Target: Barstar (barnase inhibitor) domain-containing protein, from Bacteria: MNIVAVSIDCSRIADKASFHAVFAEAFGFPSWYGNNMDAWIDCMSSLDDPDAGMTSISVPPDGAVLIKLEKAGGMKARATRQFDDVVECAALVNWRRVQMGARPLLFLAFDDKDI
Starting binder: GEKKVEIIDFSGEDLSKEEFKEKLKEKIEEIKEEESEEDIDRIIIKFPKFLSKQFLEKGRPFLIQLDLLPGQSLEEVVEDFLELI

Computed backbone of the complex, before any changes:
């Protein structure tokens, strides 16, 4: 099994600042992390490259990350922009990989009642 | 544009890994016979018991979202996921 699961407690996300703080904590983004979605995409795109030094979590070659978005229904209502951002930008990370002949890197999972 | 989301529900089912892979592939073939692939943006799979247990401490129902990205077929998207489990 080449998938690493990371849990995100979405009840901690209410705005841009908390979104980036929660993800930076969970994935170990560097202290110079820019707290914007371009930076998020760069860091998340590096999850299969441990030499990049942008995360404390990495996956083996041909591996992937399952992002468990717990309590995401509350986040969707409370911080709709950030919810849309994570969905859209995870798809963008994957699309860039598919364009280069690689496989998707990020998979989003939700509680059944949250979507 | 209008998005089409296909929901494939295995929640609560006591399937082996091989049974899950087989049934999921069968469901994908059914969808292809009934739908145009270019109308489908997303597949949502509700996890069978073994997969819920693998990723959740209490085995709560979880679903995974698989986006159909430009240039991908339904088979490619599903196979990429199945190779990880």
């Amino acid at each position: 099994m080449n998938i690493v699961a990371v849990s995100i407690d979405c009840s901690r996300i209410a705005d841009k600042a908390s979104f980036h703080a929660v993800f930076a904590e969970a994935f170990g983004f560097p202290s110079w992390y820019g707290n914007n979605m371009d930076a998020w995409i760069d860091c998340m795109s590096s999850l299969d490259d441990p030499d990049a030094g942008m995360t404390s979590i990495s996956v083996p070659p041909d591996g992937a990350v399952l992002i468990k978005l717990e309590k995401a229904g509350g986040m969707k209502a409370r911080a709709t922009r950030q919810f849309d951002d994570v969905v859209e930008c995870a798809a963008l990370v994957n699309w860039r990989r598919v364009q280069m002949g690689a496989r998707p890197l990020l998979f989003l999972a939700f509680d059944d009642k949250d979507i | 544009g209008e998005k089409k989301v296909e929901i494939i529900d295995f929640s609560g089912e006591d399937l082996s890994k091989e049974e899950f892979k087989e049934k999921l592939k069968e469901k994908i073939e059914e969808i292809k016979e009934e739908e145009s692939e270019e109308d489908i943006d997303r597949i949502i799979i509700k996890f069978p018991k073994f997969l819920s247990k693998q990723f959740l401490e209490k085995g709560r129902p979880f679903l995974i979202q698989l986006d159909l990205l430009p240039g991908q077929s339904l088979e490619e998207v599903v196979e990429d996921f199945l190779e990880l489990i």

Every structure here is modelled, and every verdict on whether a substitution strengthens, weakens or preserves binding is likewise computed, not measured, so whether any of these designs really binds is unknown.

## Mutant 1: I64S

The starting design is the first running best. Its I64 sits on the binder's third strand, with its side chain against L66 and F107 of the target. I64S replaces that branched, greasy side chain with a small, polar one. If I64S were made, would you call the result a stronger or weaker binder?

Result: Weaker, by a large predicted margin. The model no longer settles on a dependable arrangement, so S64 has no contacts worth reading. A likely reason is that serine is too small and polar to replace isoleucine against greasy neighbours. The starting design remains the running best.

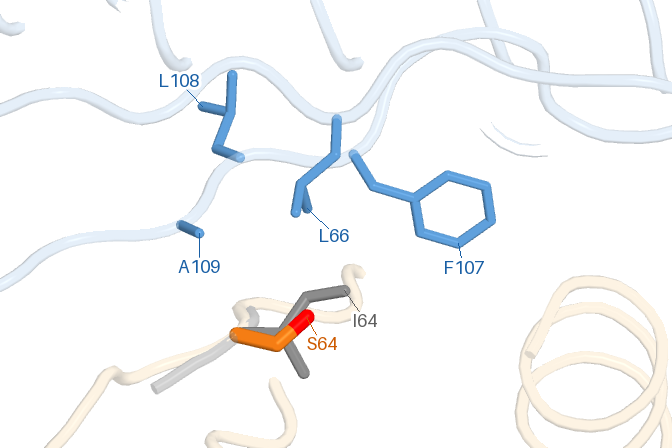
I64S in close-up, with the old side chain gray, the new one orange and target residues L66, F107, L108 and A109 blue. Each close-up shows one of several predicted models, with close polar atoms joined by dashes; the discussion ignores those that don't recur across predictions.

## Mutant 2: K46M/Q54R/L66A

Three binder positions change together. K46, on strand 2, pairs its positive charge with the target's D112. Q54, on helix 2, rests on target M1. L66, on strand 3, packs against target F107. Does K46M/Q54R/L66A disrupt the binder's association with the target?

Result: Yes, association is predicted to be disrupted, and severely. Again no trustworthy arrangement emerges, so the new contacts can't be described. K46M removes a charge that had an opposite partner, which may contribute, but this mutant alone can't divide the blame among three substitutions. The running best is unchanged.

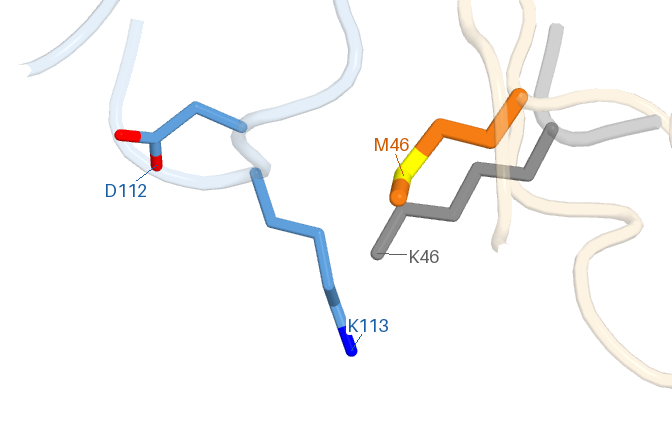
K46M in close-up, with target residues D112 and K113.

## Mutant 3: E57N/F62L/L84V

E57 lies in a loop and has no steady partner on the target. F62, on strand 3, covers target K68, A109, F110 and D111. L84, on the binder's last helix, packs on target N2, I3, G63, A64 and F107, and its backbone hydrogen-bonds with N2. For the E57N/F62L/L84V variant, indicate the direction of any change in binding to the target.

Result: Upward: binding improves, with a large predicted gain. N57 makes only light contact with target K68 and D111. L62 keeps K68 and A109 but gives up F110 and D111. V84 touches fewer residues, I3 and A64, while its backbone now bonds with both N2 and I3. Nearby, L56 gains a backbone hydrogen bond to target K68, and E83 loses its salt bridge with target R103. Smaller greasy side chains may simply fit better here, though the three effects can't be separated. All three substitutions carry forward in the new running best.

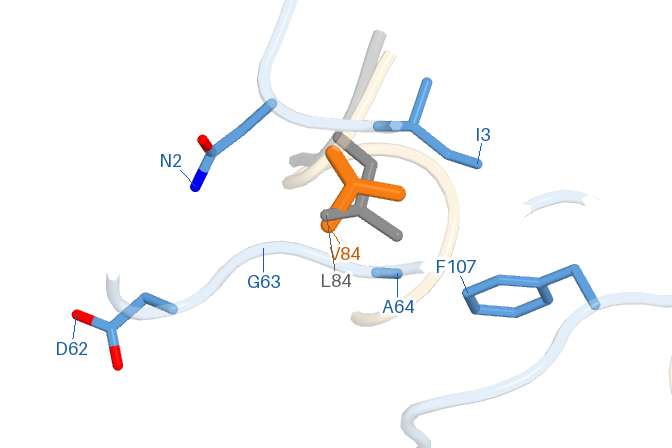
L84V in close-up, with target residues N2, I3, D62, G63, A64 and F107.

## Mutant 4: L63A

L63 is next to L62 on strand 3. Its side chain packs on target F110, D112 and I115, while its backbone pairs with that of F110. L63A trims the side chain to a stub. Is the effect of L63A on affinity positive, negative, or null?

Result: Null; predicted affinity is about the same. A63 keeps the backbone pairing with F110 but loses the side-chain packing. Elsewhere, K46 now packs on target D112, while L56 loses its bond to K68 and L62 its contact with A109. The leucine side chain probably contributes little beyond what the backbone already provides. With no gain, L63 stays.

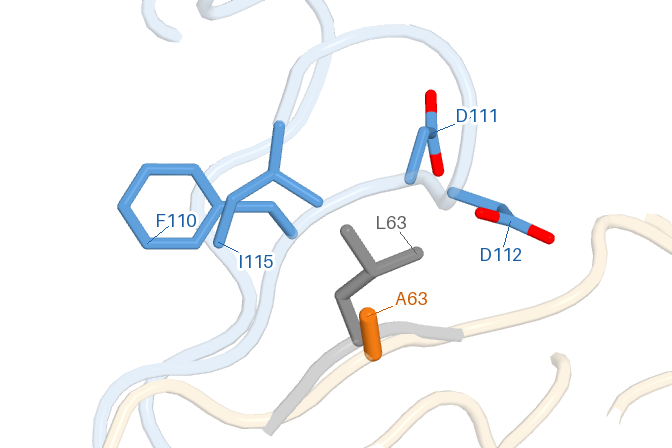
L63A in close-up, with target residues F110, D111, D112 and I115.

## Mutant 5: Q54R

Q54 returns, this time alone. In the running best it still packs on target M1, and Q54R swaps a neutral polar side chain for a longer, positively charged one. Rank Q54R against the running best: which is predicted to bind the target more strongly?

Result: Neither; the two look equivalent in the predictions. R54 leaves M1 and only grazes target I3. The binder's F55 also loses M1, while L62 gains F110. This edge position seems tolerant of a charge. Q54 is retained.

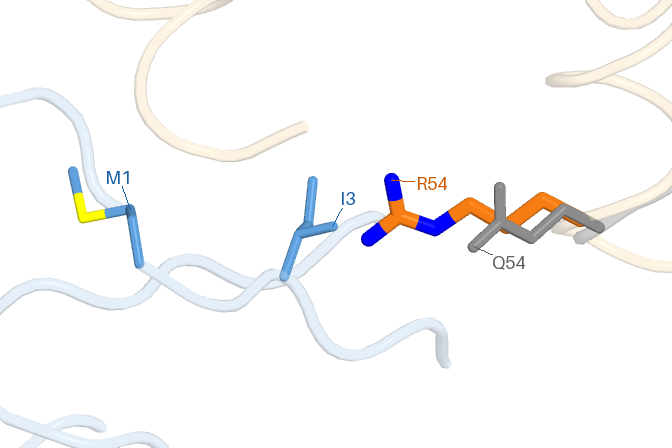
Q54R in close-up, with target residues M1 and I3.

## Mutant 6: Q54K/L56F/V84L

Q54 packs on target M1. L56, in the loop after helix 2, offers a backbone hydrogen bond to target K68. V84 packs on I3 and A64 and bonds through its backbone with N2 and I3; V84L restores the starting residue. If Q54K/L56F/V84L were made, would you expect a stronger or weaker binder?

Result: Weaker, by a plain predicted margin. K54 still packs on M1, and F56 keeps the backbone bond to K68. L84 regains N2, G63 and F107 as packing partners but loses its backbone bonds. D80 even gains a salt bridge with target R103. More contact doesn't bring a better prediction here; the lost backbone bonds may matter, but the three substitutions are not separated. The running best stands.

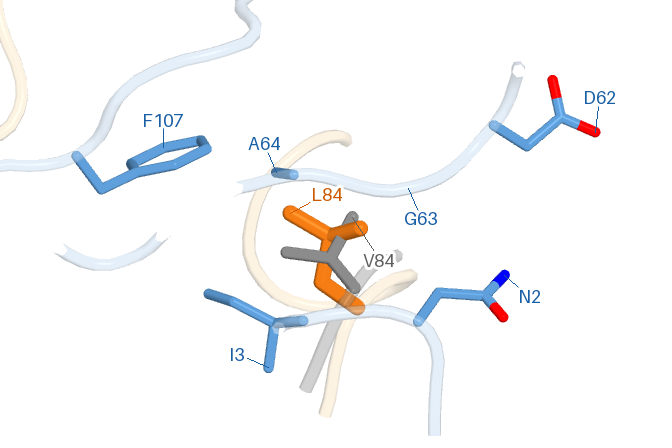
V84L in close-up, with target residues N2, I3, D62, G63, A64 and F107.

## Mutant 7: L63F/D67H/P70V

L63 packs on target F110, D112 and I115. D67, near the end of strand 3, lightly touches target A91. P70, in the following loop, packs on target W95. Does L63F/D67H/P70V disrupt the binder's association with the target?

Result: Yes, the prediction is that association is disrupted, to a plain degree. F63 keeps its backbone pairing and its hold on F110 and D112, but trades I115 for K113. H67 packs more firmly on A91. V70 only brushes W95 and Q99, and L56 loses its bond to K68. The weakened contact with the aromatic W95 is one possible cause among several. None of the three is adopted.

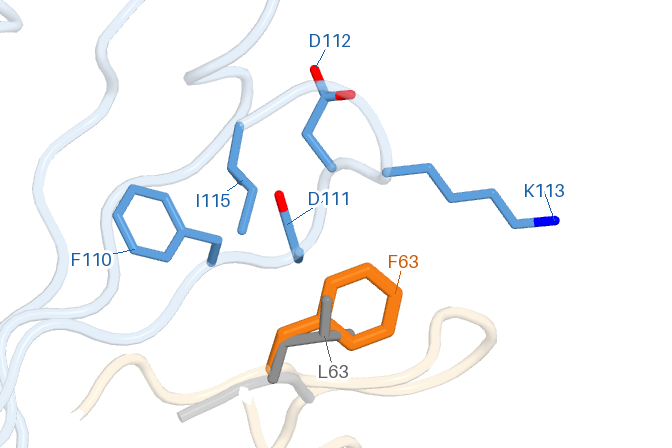
L63F in close-up, with target residues F110, D111, D112, K113 and I115.

## Mutant 8: L56I/I64N/D67E

L56 contributes its backbone bond to target K68. I64 now packs on target A109, and D67 lightly touches A91. The substitutions reshape one greasy side chain, make another polar, and lengthen an acid. For the L56I/I64N/D67E variant, indicate the direction of any change in predicted binding.

Result: Downward: binding deteriorates sharply in the prediction. No reliable arrangement is found, so the new side chains can't be placed. Polar asparagine in I64's greasy setting is a plausible contributor, in line with I64S, but the other two changes are not cleared. The running best remains.

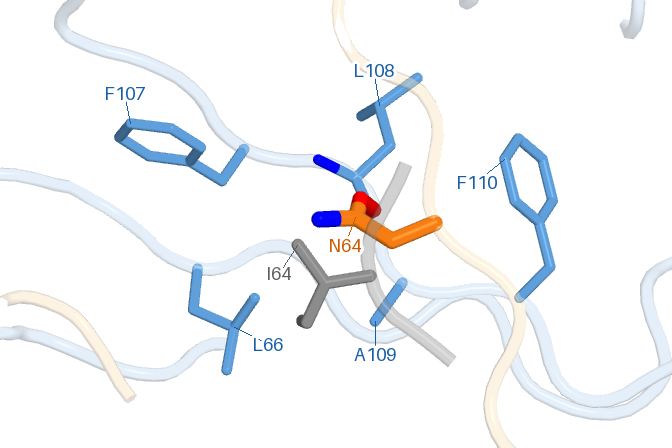
I64N in close-up, with target residues L66, F107, L108, A109 and F110.

## Mutant 9: L63F/L66D/F81Q

L63 packs on target F110, D112 and I115. L66, on strand 3, and F81, on the last helix, both lean on target F107. L66D brings in a negative charge, and F81Q replaces an aromatic ring with a polar chain. Is the effect of L63F/L66D/F81Q on affinity positive, negative, or null?

Result: Negative, with a large predicted loss. The model offers no dependable arrangement to inspect. Two greasy partners of F107 become polar or charged at once, which probably suits that aromatic residue poorly, though their shares are unknown. The running best is kept.

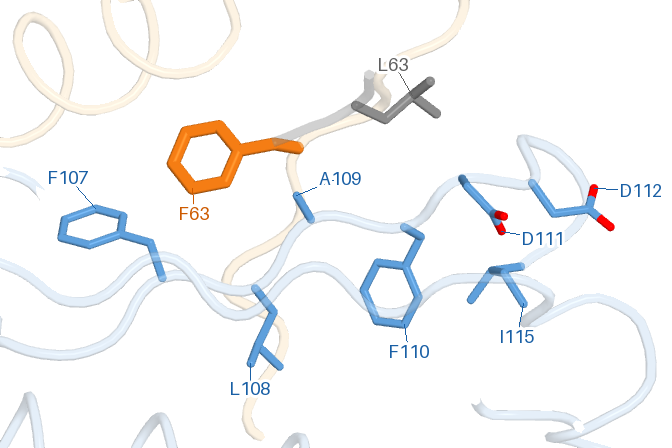
L63F in close-up, with target residues F107, L108, A109, F110, D111, D112 and I115.

## Mutant 10: N57Y

N57, one of the substitutions carried forward, lightly touches target K68 and D111 from its loop. N57Y puts a bulky aromatic side chain there. Rank N57Y against the running best: which should bind the target more strongly?

Result: The reference is predicted to bind more strongly, by a plain margin. Y57 only skims K68 and loses D111, and neighbouring L56 loses its backbone bond to K68. The larger ring may fit this loop less well than compact asparagine. N57 stays.

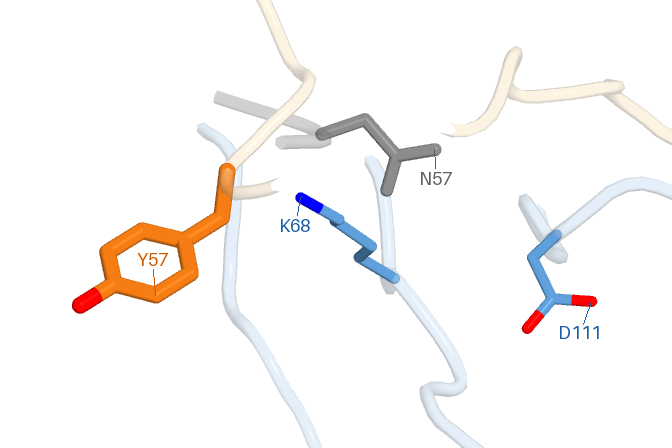
N57Y in close-up, with target residues K68 and D111.

## Mutant 11: L63F/L69K/V84E

L63 packs on target F110, D112 and I115. L69, in a loop, packs on target A91, N94 and W95. V84 packs on I3 and A64, with backbone bonds to N2 and I3. If L63F/L69K/V84E were made, would you call the result a stronger or weaker binder?

Result: Weaker, plainly so by prediction. F63 keeps all of L63's contacts. K69 holds A91 and W95 but drops N94. E84 gains a salt bridge with target R103 and contact with F107, yet its backbone keeps only the N2 bond. Contacts also appear from L62, E83 and I85, while P70, Q72 and D80 lose theirs with W95, V98 and R103. A new salt bridge evidently doesn't rescue this combination, and the contacts don't show which change costs most. The running best holds.

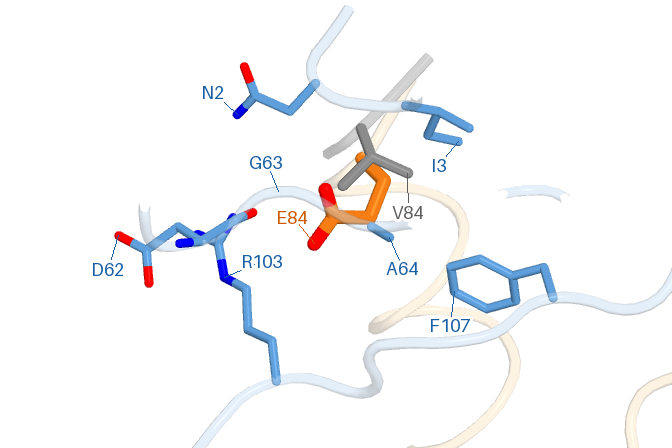
V84E in close-up, with target residues N2, I3, D62, G63, A64, R103 and F107.

## Mutant 12: K46R/L62M/F81Y

K46 lightly touches target D112 in the running best. L62 packs on K68 and A109, and F81 on F107. Each substitution is fairly conservative: positive for positive, greasy for greasy, ring for ring. Does K46R/L62M/F81Y disrupt the binder's association with the target?

Result: Yes, association is predicted to be disrupted, and by a large margin. R46 shifts to a light touch on target K113, M62 adds F110 to its partners, and Y81 still packs on F107. L56 loses its bond to K68. These modest differences don't explain so large a drop. Nothing is carried forward.

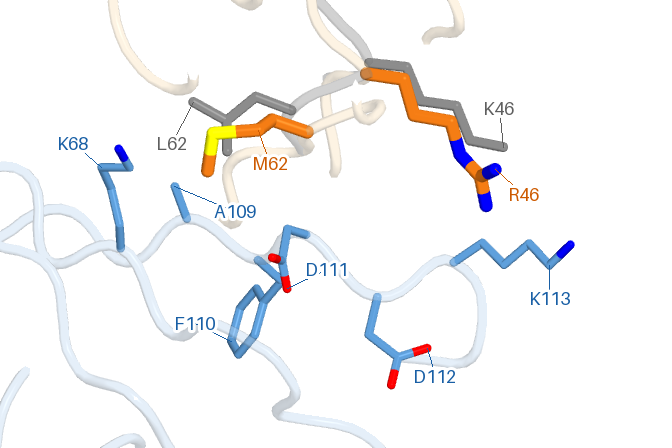
L62M and K46R in close-up, with target residues K68, A109, F110, D111, D112 and K113.

## Mutant 13: P61Y

P61 sits in the loop leading into strand 3. It packs on target D112 and shares a backbone hydrogen bond with it. P61Y replaces this compact, rigid residue with a large aromatic one. For the P61Y variant, indicate the direction of any change in predicted binding.

Result: Downward: binding deteriorates, with a large predicted loss. Y61 lightly touches F110, D111 and D112, but the backbone bond is gone, and L62 no longer packs on K68. Tyrosine's bulk may prevent the close approach that proline allows. P61 remains.

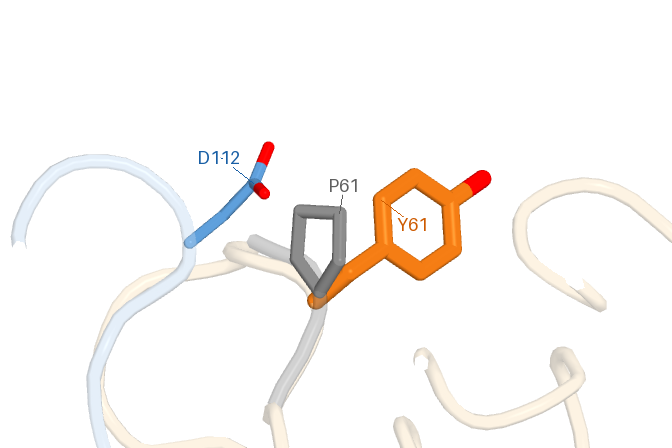
P61Y in close-up, with target residue D112.

## Mutant 14: L66A

L66A appeared earlier in a trio; now it stands alone. L66 packs on target F107, and alanine keeps the greasy character but removes most of the bulk. Is the effect of L66A on affinity positive, negative, or null?

Result: Negative, and the predicted loss is large. A66 has no lasting contact with the target. K46 gains D112 and Q72 gains W95, but Q54 and F55 lose M1, and F55 also loses A5. Alanine is probably too small to fill leucine's place beside F107. L66 stays in the running best.

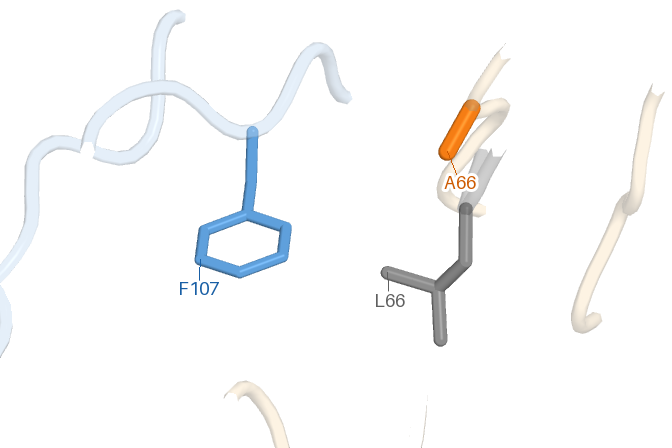
L66A in close-up, with target residue F107.

## Mutant 15: F55H/R60E/F81I

F55, on helix 2, packs on target M1, I3, A5 and L66, and its backbone bonds to K68. R60, in a loop, lies near target D111 and D112. F81 packs on F107. Rank F55H/R60E/F81I against the running best: which is expected to bind the target more strongly?

Result: The reference is predicted to bind far more strongly. The whole binder shifts on the target. H55 loses every steady contact, E60 brings a negative charge close to negative D112, and I81 packs on L66 and F107. D67 and L69 gain contacts with A91 and V98, while Q54 and L62 lose theirs. Like charges at E60 and D112 may add to the loss, but the substitutions can't be untangled. The running best is unchanged.

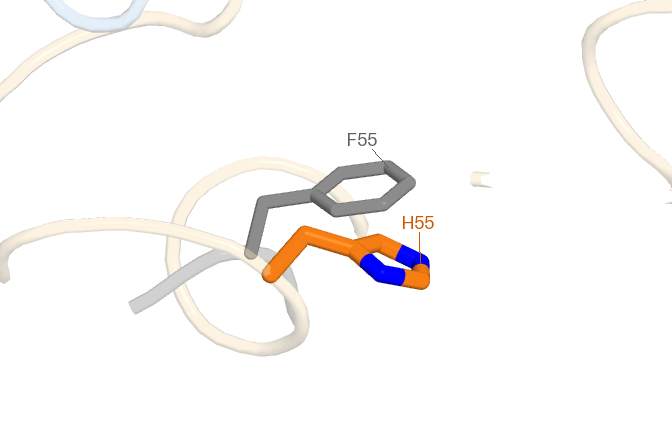
F55H in close-up, with the old binder laid onto the new pose and no target residue close enough to be drawn.

## Mutant 16: L56E

L56 has a backbone hydrogen bond to target K68, but its greasy side chain packs on nothing in the target. L56E makes that side chain negatively charged. If L56E were made, would the binder be stronger or weaker?

Result: Stronger, by a plain predicted margin. E56 keeps the backbone bond to K68. K46 now packs on D112 and L62 on F110, though R60 comes close to like-charged K113. A charged side chain may suit this loop near positive K68 better than a greasy one, although no salt bridge between them is seen. L56E joins the running best.

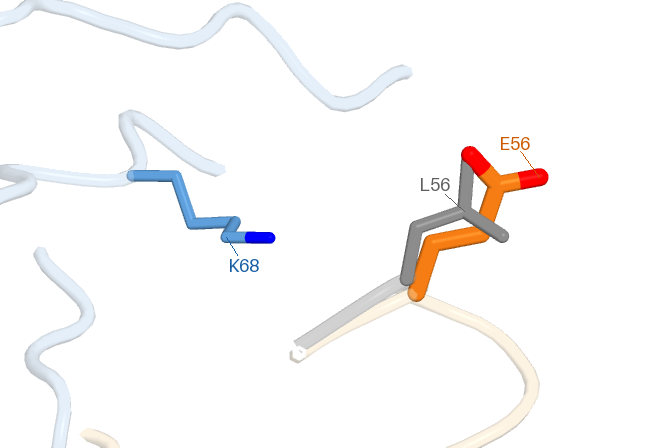
L56E in close-up, with target residue K68.

## The final design

The overall best is this last mutant, which carries L56E, E57N, F62L and L84V. It is predicted to bind far better than the starting design.

Final binder: GEKKVEIIDFSGEDLSKEEFKEKLKEKIEEIKEEESEEDIDRIIIKFPKFLSKQFENKGRPLLIQLDLLPGQSLEEVVEDFLEVI

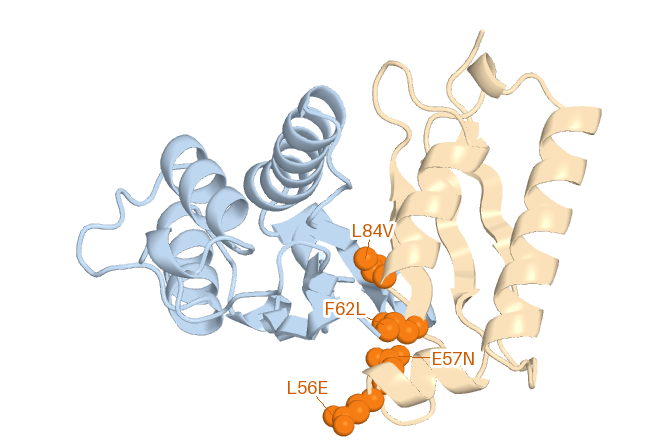
The whole final complex, with the target pale blue, the binder pale orange and the side chains that differ from the start shown as orange spheres.

## What this target wants from a binder

The predictions favor a binder whose third strand lies along the target's F107 to D111 stretch, with backbone bonds from 63 and 65 and greasy side chains at 64 and 66. Position 66 has the clearest evidence: it needs leucine's bulk, since alanine alone costs a great deal. Position 64 favors isoleucine over serine, and asparagine fared badly in company. At 63 the side chain matters less: alanine is tolerated, while phenylalanine appeared only in losing combinations.

Around this core, keep compact P61 beside D112 and small, polar N57 near D111; tyrosine is unfavorable at both. Glutamate is favored at 56. Leucine at 62 and valine at 84 arrived together in a winning mutant, so their separate worth is uncertain. Position 54 accepts glutamine or arginine.

F55 and F81 supply aromatic packing, and K46 and R60 place positive charge near D111 and D112. Their replacements failed only in combinations, so keeping them is prudent rather than proven. Above all, avoid polar or undersized side chains facing F107, and be wary of negative charge facing D112.